Engineer: The target is the sulfurtransferase TusA from Rhodobacterales: MITKLDTKGLLCPLPVLKARKTLSKLAQGDILHVYATDPAAIVDMPHYCAESGHILLDIEEQSDGVTLYKIEKN

The starting nanobody is: EVQLVESGGGLVQPGRSLTLSCAASGFTLSTYIAGWYRQAPGKQRELVAAIYRQIIYYADSVKGRFTISRDNAKNSIYLQMNSLRPEDTALYYCAALNPYSEYELYWGQGTQVTVSS

Structure prediction before any mutation:
């Protein structure tokens, strides 16, 4: 199951905090797609995934300064 | 063998500039999140700037004064530090993080920057 979370325009720490909250509601193996524009997320998301044990599957650069983080709930 | 080697630190007067260099060997730096951290005496290590592909991050305390850049041909990153202040005094570290394996975080040995009259 893939869930989308829009954090475009939000600044640190909000993208990671919202991702944490959404992941807490997902089942193991579910996929979260986080859309973010805050450049701090490039450091914050990998760090959060390592600390929490979730799996960062991909970082995909999109148009208009949007970066998509694909995270598997573990 | 993975290695990050920093250079360019030194003692400078306030308002002056320095350029730090970090050369990577044993891996391709451009596939990692590369960045500069600093640690002042008695303080926690803090992220100063990071670069991944076209994404660049700066800490608020250095925006407008510091510039991170990358030269893929030299497998290196740089930190141009302008308008240096005494509070920029710290040991500066180069770091490389695999975005998909967070325990693959490599550190250099650090280069000291001291800003003092």
């Amino acid at each position: 199951m893939i869930t989308k979370l829009d954090t475009k325009g939000l600044l640190c720490p909000l993208p990671v905090l919202k991702a944490r909250k959404t992941l807490s509601k997902l089942a193991q193996g579910d996929i979260l797609h986080v859309y973010a524009t805050d450049p701090a997320a490039i450091v914050d998301m990998p760090h959060y995934c390592a600390e929490s044990g979730h799996i960062l599957l991909d970082i995909e650069e999109q148009s208009d300064g949007v970066t998509l983080y694909k995270i598997e709930k573990n | 063998e993975v290695q990050l080697v920093e250079s360019g630190g030194g003692l400078v007067q306030p308002g002056r500039s320095l350029t730090l260099s970090c050369a990577a060997s044993g891996f391709t730096l451009s596939t990692y999140i590369a960045g500069w951290y600093r640690q002042a005496p008695g303080k926690q290590r803090e992220l100063v700037a990071a670069i991944y592909r076209q994404i660049i991050y700066y800490a608020d305390s250095v925006k407008g004064r510091f510039t991170i850049s990358r030269d893929n041909a030299k497998n290196s990153i740089y930190l141009q530090m302008n308008s240096l202040r005494p509070e920029d005094t710290a040991l500066y570290y180069c770091a490389a993080l695999n975005p998909y394996s967070e325990y693959e975080l490599y550190w250099g040995q650090g280069t000291q920057v001291t800003v003092s009259s």

Analyst: All structures and outcomes here are computed predictions, not measurements.

Engineer: Numbering sequentially along each chain, what about isoleucine in place of Ala50 and lysine in place of Gln54 in the binder's CDR2? The originals graze target Val43 and Glu61, respectively.

Analyst: Predicted affinity falls, and no reliable pose emerges. Isoleucine may crowd a small space, though either substitution could be responsible.

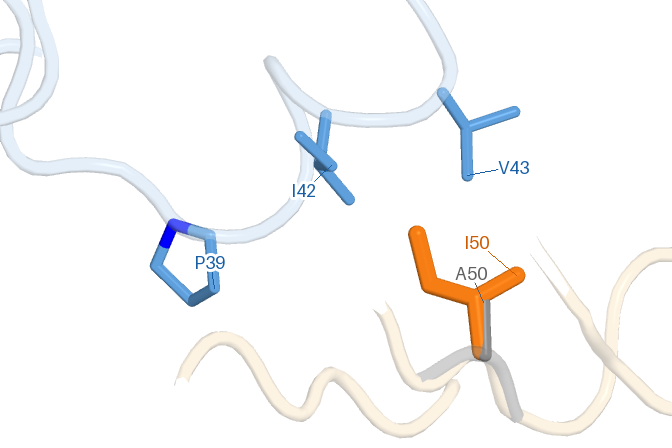
Isoleucine (orange) in place of Ala50 (gray), overlaid on the parent's pose beside target Pro39, Ile42 and Val43 (blue). Here and below, any dashes link polar atoms that lie close in one sampled model; only those that persist from model to model count as bonds in the text.

Engineer: Binder Ile33, in CDR1, rests against target Ile42, and Glu102, in CDR3, against target Ala50. What about arginine in place of Ile33 and leucine in place of Glu102?

Analyst: The modelled interface deteriorates, leaving the binder's placement uncertain. A charge probably suits the hydrophobic target Ile42 poorly.

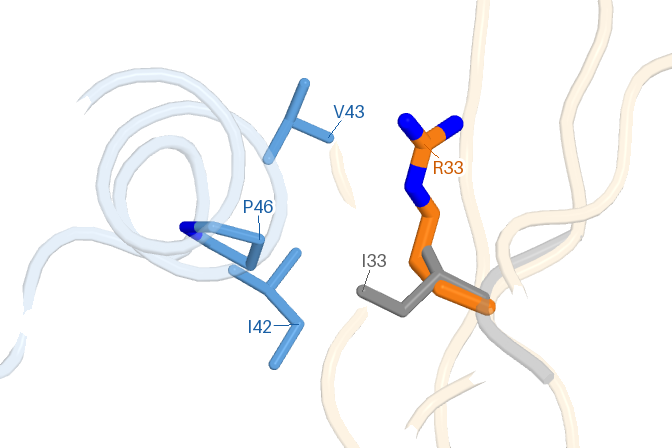
Arginine in place of Ile33, overlaid near target Ile42, Val43 and Pro46.

Engineer: And lysine in place of Arg53 with tryptophan in place of Ile55? In CDR2, the arginine touches target Glu61, and the isoleucine target Pro39, Ile42 and Thr67.

Analyst: Predicted affinity falls. There is no dependable pose to inspect, but tryptophan may be too bulky for the isoleucine's niche.

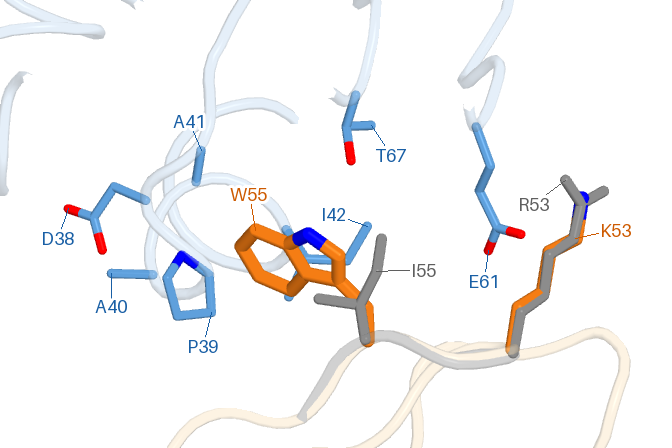
Lysine in place of Arg53 and tryptophan in place of Ile55, overlaid near target Pro39, Ile42, Glu61 and Thr67.

Engineer: Binder Tyr52 lies against target Ile42 and Ile59, while Gln54 brushes target Glu61. What about phenylalanine in place of Tyr52 and threonine in place of Gln54?

Analyst: Predicted affinity rises, making this the parent sequence. Phenylalanine keeps both contacts, while threonine packs against target Glu61 and hydrogen-bonds to it. That bond plausibly helps, although the substitutions aren't separated.

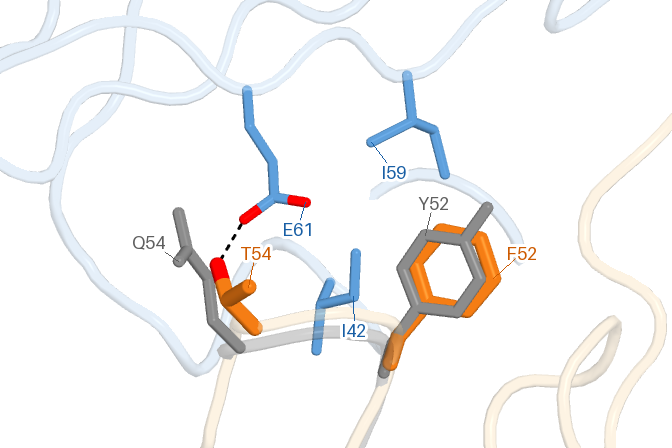
Phenylalanine in place of Tyr52 and threonine in place of Gln54, with target Ile42, Ile59 and Glu61.

Engineer: What about leucine in place of Ser101 and threonine in place of Glu102? Neither CDR3 residue steadily touches the target in this parent.

Analyst: The modelled interface improves, and both substitutions carry forward. Neither new residue makes a lasting contact, so contacts don't explain the gain.

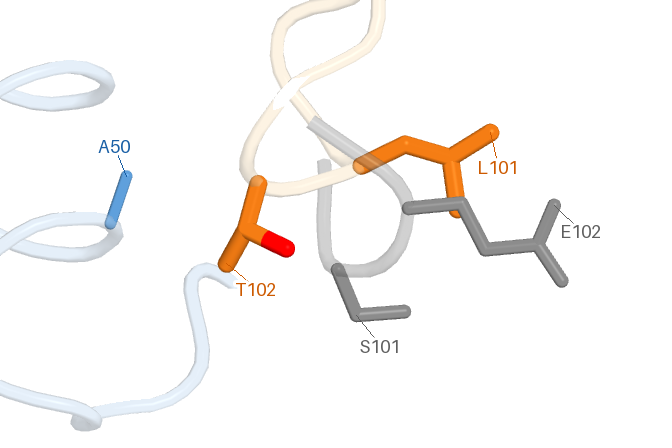
Leucine in place of Ser101 and threonine in place of Glu102, overlaid near target Ala50.

Engineer: Binder Thr54 bonds to target Glu61, and Tyr57, also in CDR2, covers target Pro39 and Ala40. How does serine in place of Thr54 fare with isoleucine in place of Tyr57?

Analyst: Predicted affinity falls sharply. Serine keeps the bond without the packing, and isoleucine additionally reaches target Ile42 and Val43. CDR3 gains contacts elsewhere, but its Pro99 loses target Pro46 and its Tyr100 stops packing against target Ile59. That rearrangement may outweigh the additions.

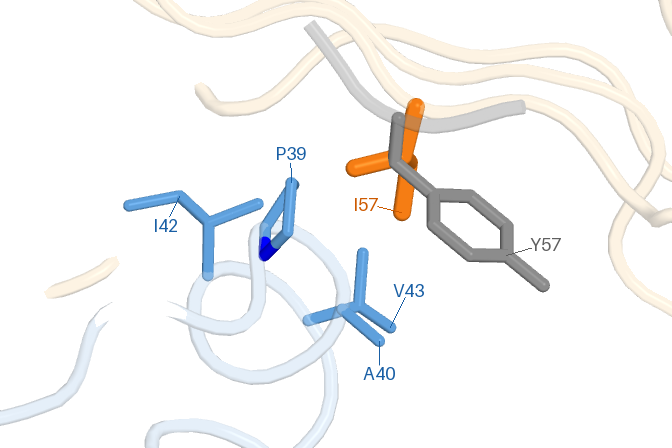
Isoleucine in place of Tyr57, with target Pro39, Ala40, Ile42 and Val43.

Engineer: Consider leucine in place of Phe52 and glutamate in place of Ile55. The ring meets target Ile42 and Ile59, and the isoleucine target Pro39, Ile42, Glu61 and Thr67.

Analyst: The modelled interface deteriorates badly, with no credible pose. Glutamate would put a negative charge beside hydrophobic residues and target Glu61, a likely mismatch.

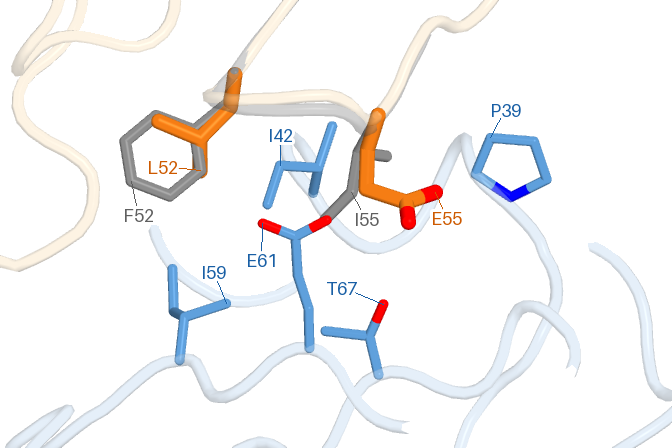
Leucine in place of Phe52 and glutamate in place of Ile55, overlaid near target Pro39, Ile42, Ile59 and Glu61.

Engineer: Binder Ile33 touches target Ile42. Binder Tyr100 lies along the target strand from Leu56 to Ile59, hydrogen-bonding to the latter's backbone. What about phenylalanine in place of Ile33 and histidine in place of Tyr100?

Analyst: Predicted affinity falls steeply, and the binder cannot be placed confidently. Histidine may be too short to preserve the backbone bond, or phenylalanine too large for its site.

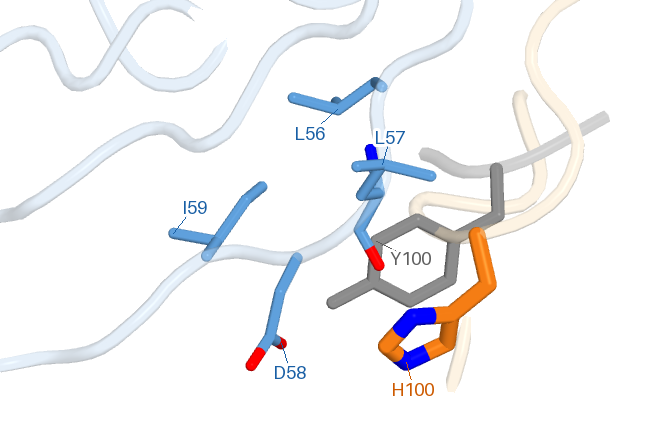
Histidine in place of Tyr100, with target Leu56 through Ile59.

Engineer: And proline in place of Leu97 with methionine in place of Tyr103? These CDR3 residues only skim target Pro46 and Ala50, respectively.

Analyst: There is a large fall in predicted affinity, and no trustworthy pose. Such light contacts hardly explain it, but proline's constrained backbone could distort the loop.

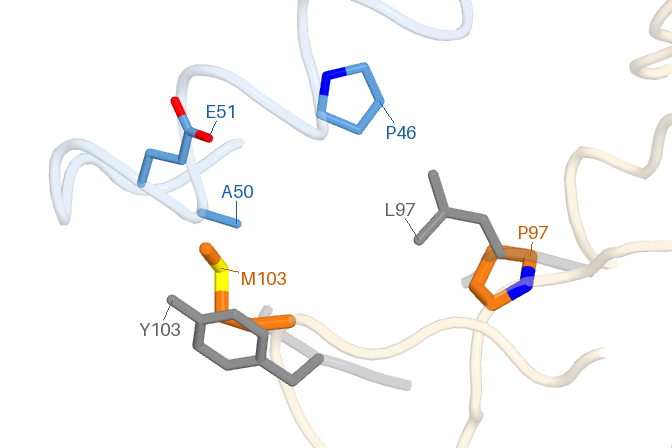
Proline in place of Leu97 and methionine in place of Tyr103, overlaid near target Pro46, Ala50 and Glu51.

Engineer: Binder Ile56 grazes target Pro39, while Tyr57 covers target Pro39 and Ala40. What about threonine in place of Ile56 and valine in place of Tyr57?

Analyst: The modelled interface deteriorates. Both replacements retain the old contacts, which leaves the cause unclear.

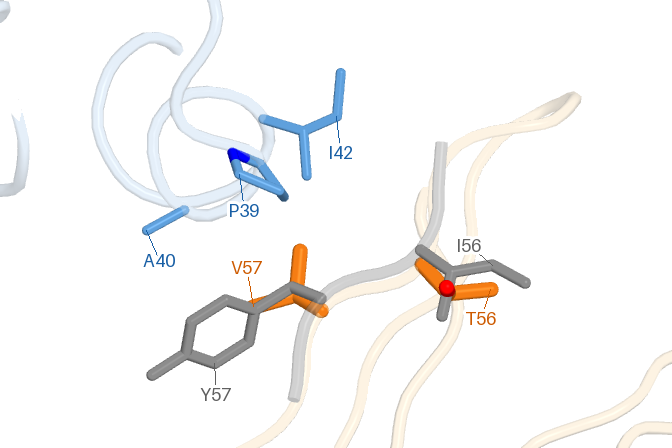
Threonine in place of Ile56 and valine in place of Tyr57, with target Pro39, Ala40 and Ile42.

Engineer: What about tyrosine in place of Arg53 and glutamate in place of Tyr57? The arginine bonds to target Ile59's backbone and touches target Glu61; Tyr57 still covers target Pro39 and Ala40.

Analyst: Predicted affinity falls heavily, without a convincing pose. Removing a positive charge while adding a negative one probably suits this acidic surface poorly.

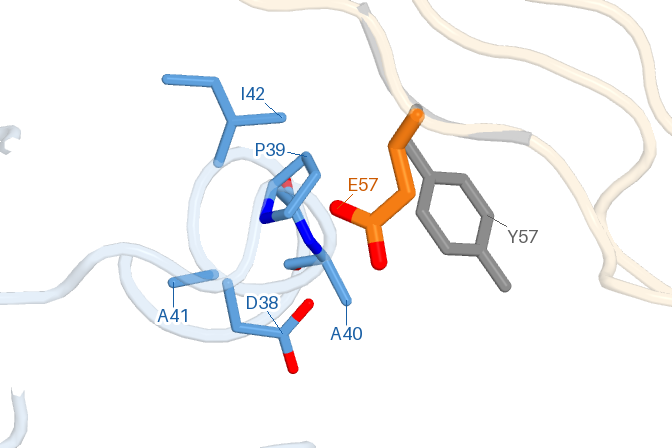
Glutamate in place of Tyr57, overlaid near target Asp38 through Ile42.

Engineer: Binder Thr54 bonds to and packs against target Glu61, while Thr102 has no steady partner. How about arginine in place of Thr54 and leucine in place of Thr102?

Analyst: For this variant, predicted affinity falls. Arginine forms a salt bridge with target Glu61, and leucine reaches target Pro46, Cys49 and Ala50. However, binder Pro99 loses target Pro46, so the new contacts may come at the expense of the loop's fit.

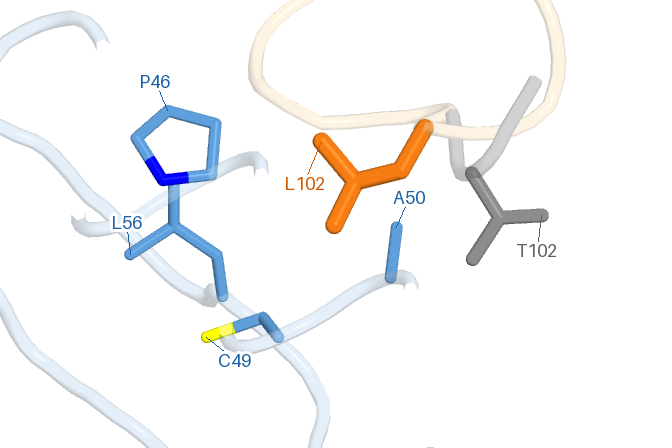
Leucine in place of Thr102, with target Pro46, Cys49, Ala50 and Leu56.

Engineer: And tryptophan in place of Ile33 with valine in place of Pro99? The isoleucine meets target Ile42, and the proline target Pro46 and Ile59.

Analyst: The modelled interface deteriorates severely, and the pose is unresolved. Tryptophan may overfill its site, while losing proline may loosen CDR3.

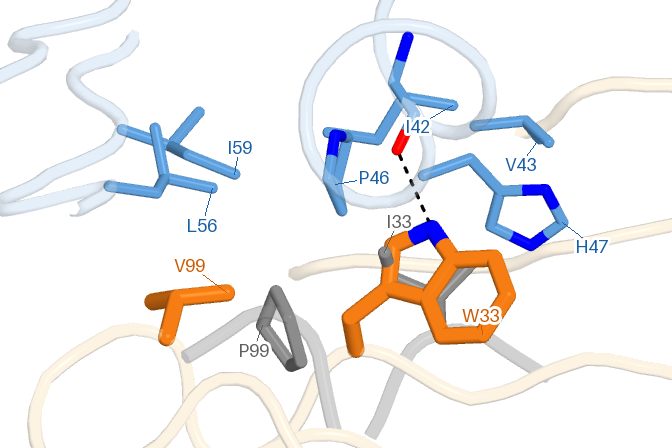
Tryptophan in place of Ile33 and valine in place of Pro99, with target Ile42, Pro46 and Ile59.

Engineer: What about leucine in place of Tyr57 and asparagine in place of Tyr100? The first ring covers target Pro39 and Ala40, the second target Leu56 through Ile59.

Analyst: Predicted affinity falls a long way. Leucine keeps its contacts and adds target Val43, but asparagine only brushes the strand and loses the backbone bond. That loss probably dominates, despite contacts gained by binder Thr54 and Leu97.

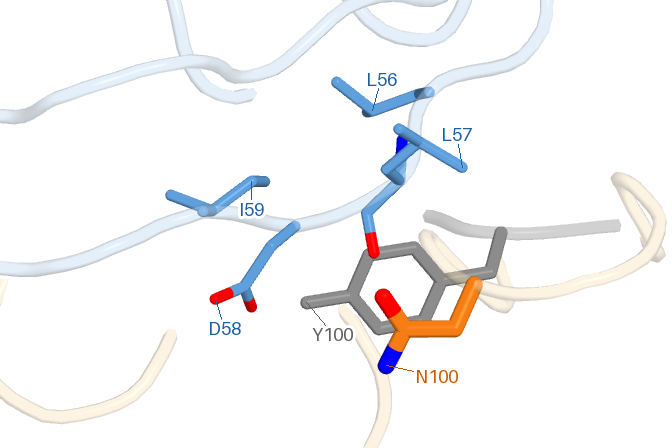
Asparagine in place of Tyr100, with target Leu56 through Ile59.

Engineer: Consider valine in place of Tyr57 and threonine in place of Leu97. The tyrosine rests on target Pro39 and Ala40, and the leucine skims target Pro46.

Analyst: Predicted affinity holds roughly steady, and the parent sequence stays. Valine meets target Pro39 and Ile42, while threonine has no stable partner. Binder Arg53 gains a salt bridge to target Asp58, perhaps offsetting packing lost by binder Leu47, Phe52 and Thr54.

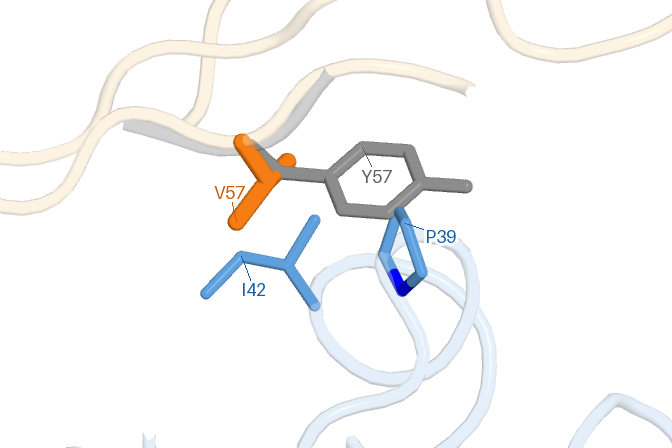
Valine in place of Tyr57, overlaid near target Pro39 and Ile42.

Engineer: And tyrosine in place of Phe52 with valine in place of Tyr57? Binder Phe52 touches target Ile42 and Ile59, and Tyr57 target Pro39 and Ala40.

Analyst: The modelled interface improves, and both substitutions are kept. Tyrosine retains target Ile59, and valine target Pro39. Binder Leu47, Thr54 and Ile55 lose some packing, but Arg53 forms a salt bridge with target Asp58, and Leu97 settles against target Val43 and Pro46. The gain may reflect this overall reseating, since valine brings no improvement in its other pairings.

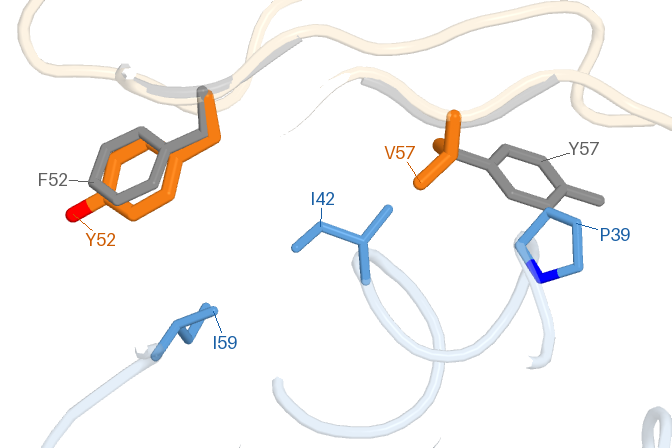
Tyrosine in place of Phe52 and valine in place of Tyr57, overlaid near target Pro39, Ile42 and Ile59.

Engineer: Which variant is best overall?

Analyst: That one, with predicted affinity far above the start and a moderately confident interface. It differs from the start at binder Thr54, Val57, Leu101 and Thr102: EVQLVESGGGLVQPGRSLTLSCAASGFTLSTYIAGWYRQAPGKQRELVAAIYRTIIVYADSVKGRFTISRDNAKNSIYLQMNSLRPEDTALYYCAALNPYLTYELYWGQGTQVTVSS

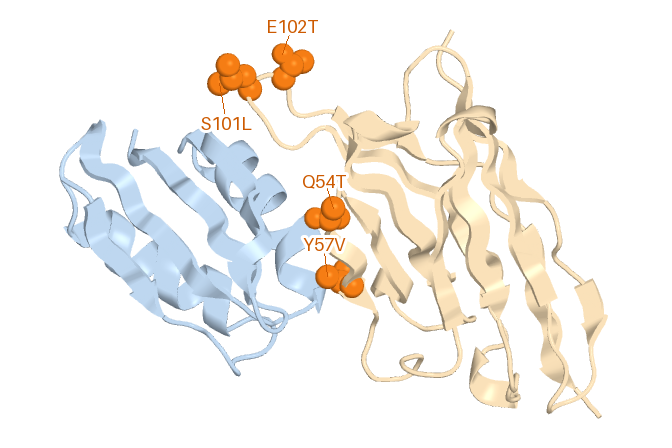
The final complex, with the target pale blue, the binder pale orange and side chains that differ from the start as orange spheres.

Engineer: What does this target want from a binder?

Analyst: Along the target's strand, the predictions favor an aromatic ring that also bonds to the backbone, as binder Tyr100 does. They favor positive Arg53 opposite target Asp58, and compact, hydrogen-bonding Thr54 beside target Glu61.

The target's hydrophobic patch of Pro39, Ile42, Val43, Pro46 and Ile59 is best matched by modest nonpolar side chains at binder Ile33, Val57, Leu97 and Pro99, plus the rings of Tyr52 and Tyr103.

On the binder, the predictions argue against bulk or charge at 33 and 55, an acid at 57, proline at 97 and smaller residues at 100. Because the substitutions come in pairs, each of these preferences remains an inference.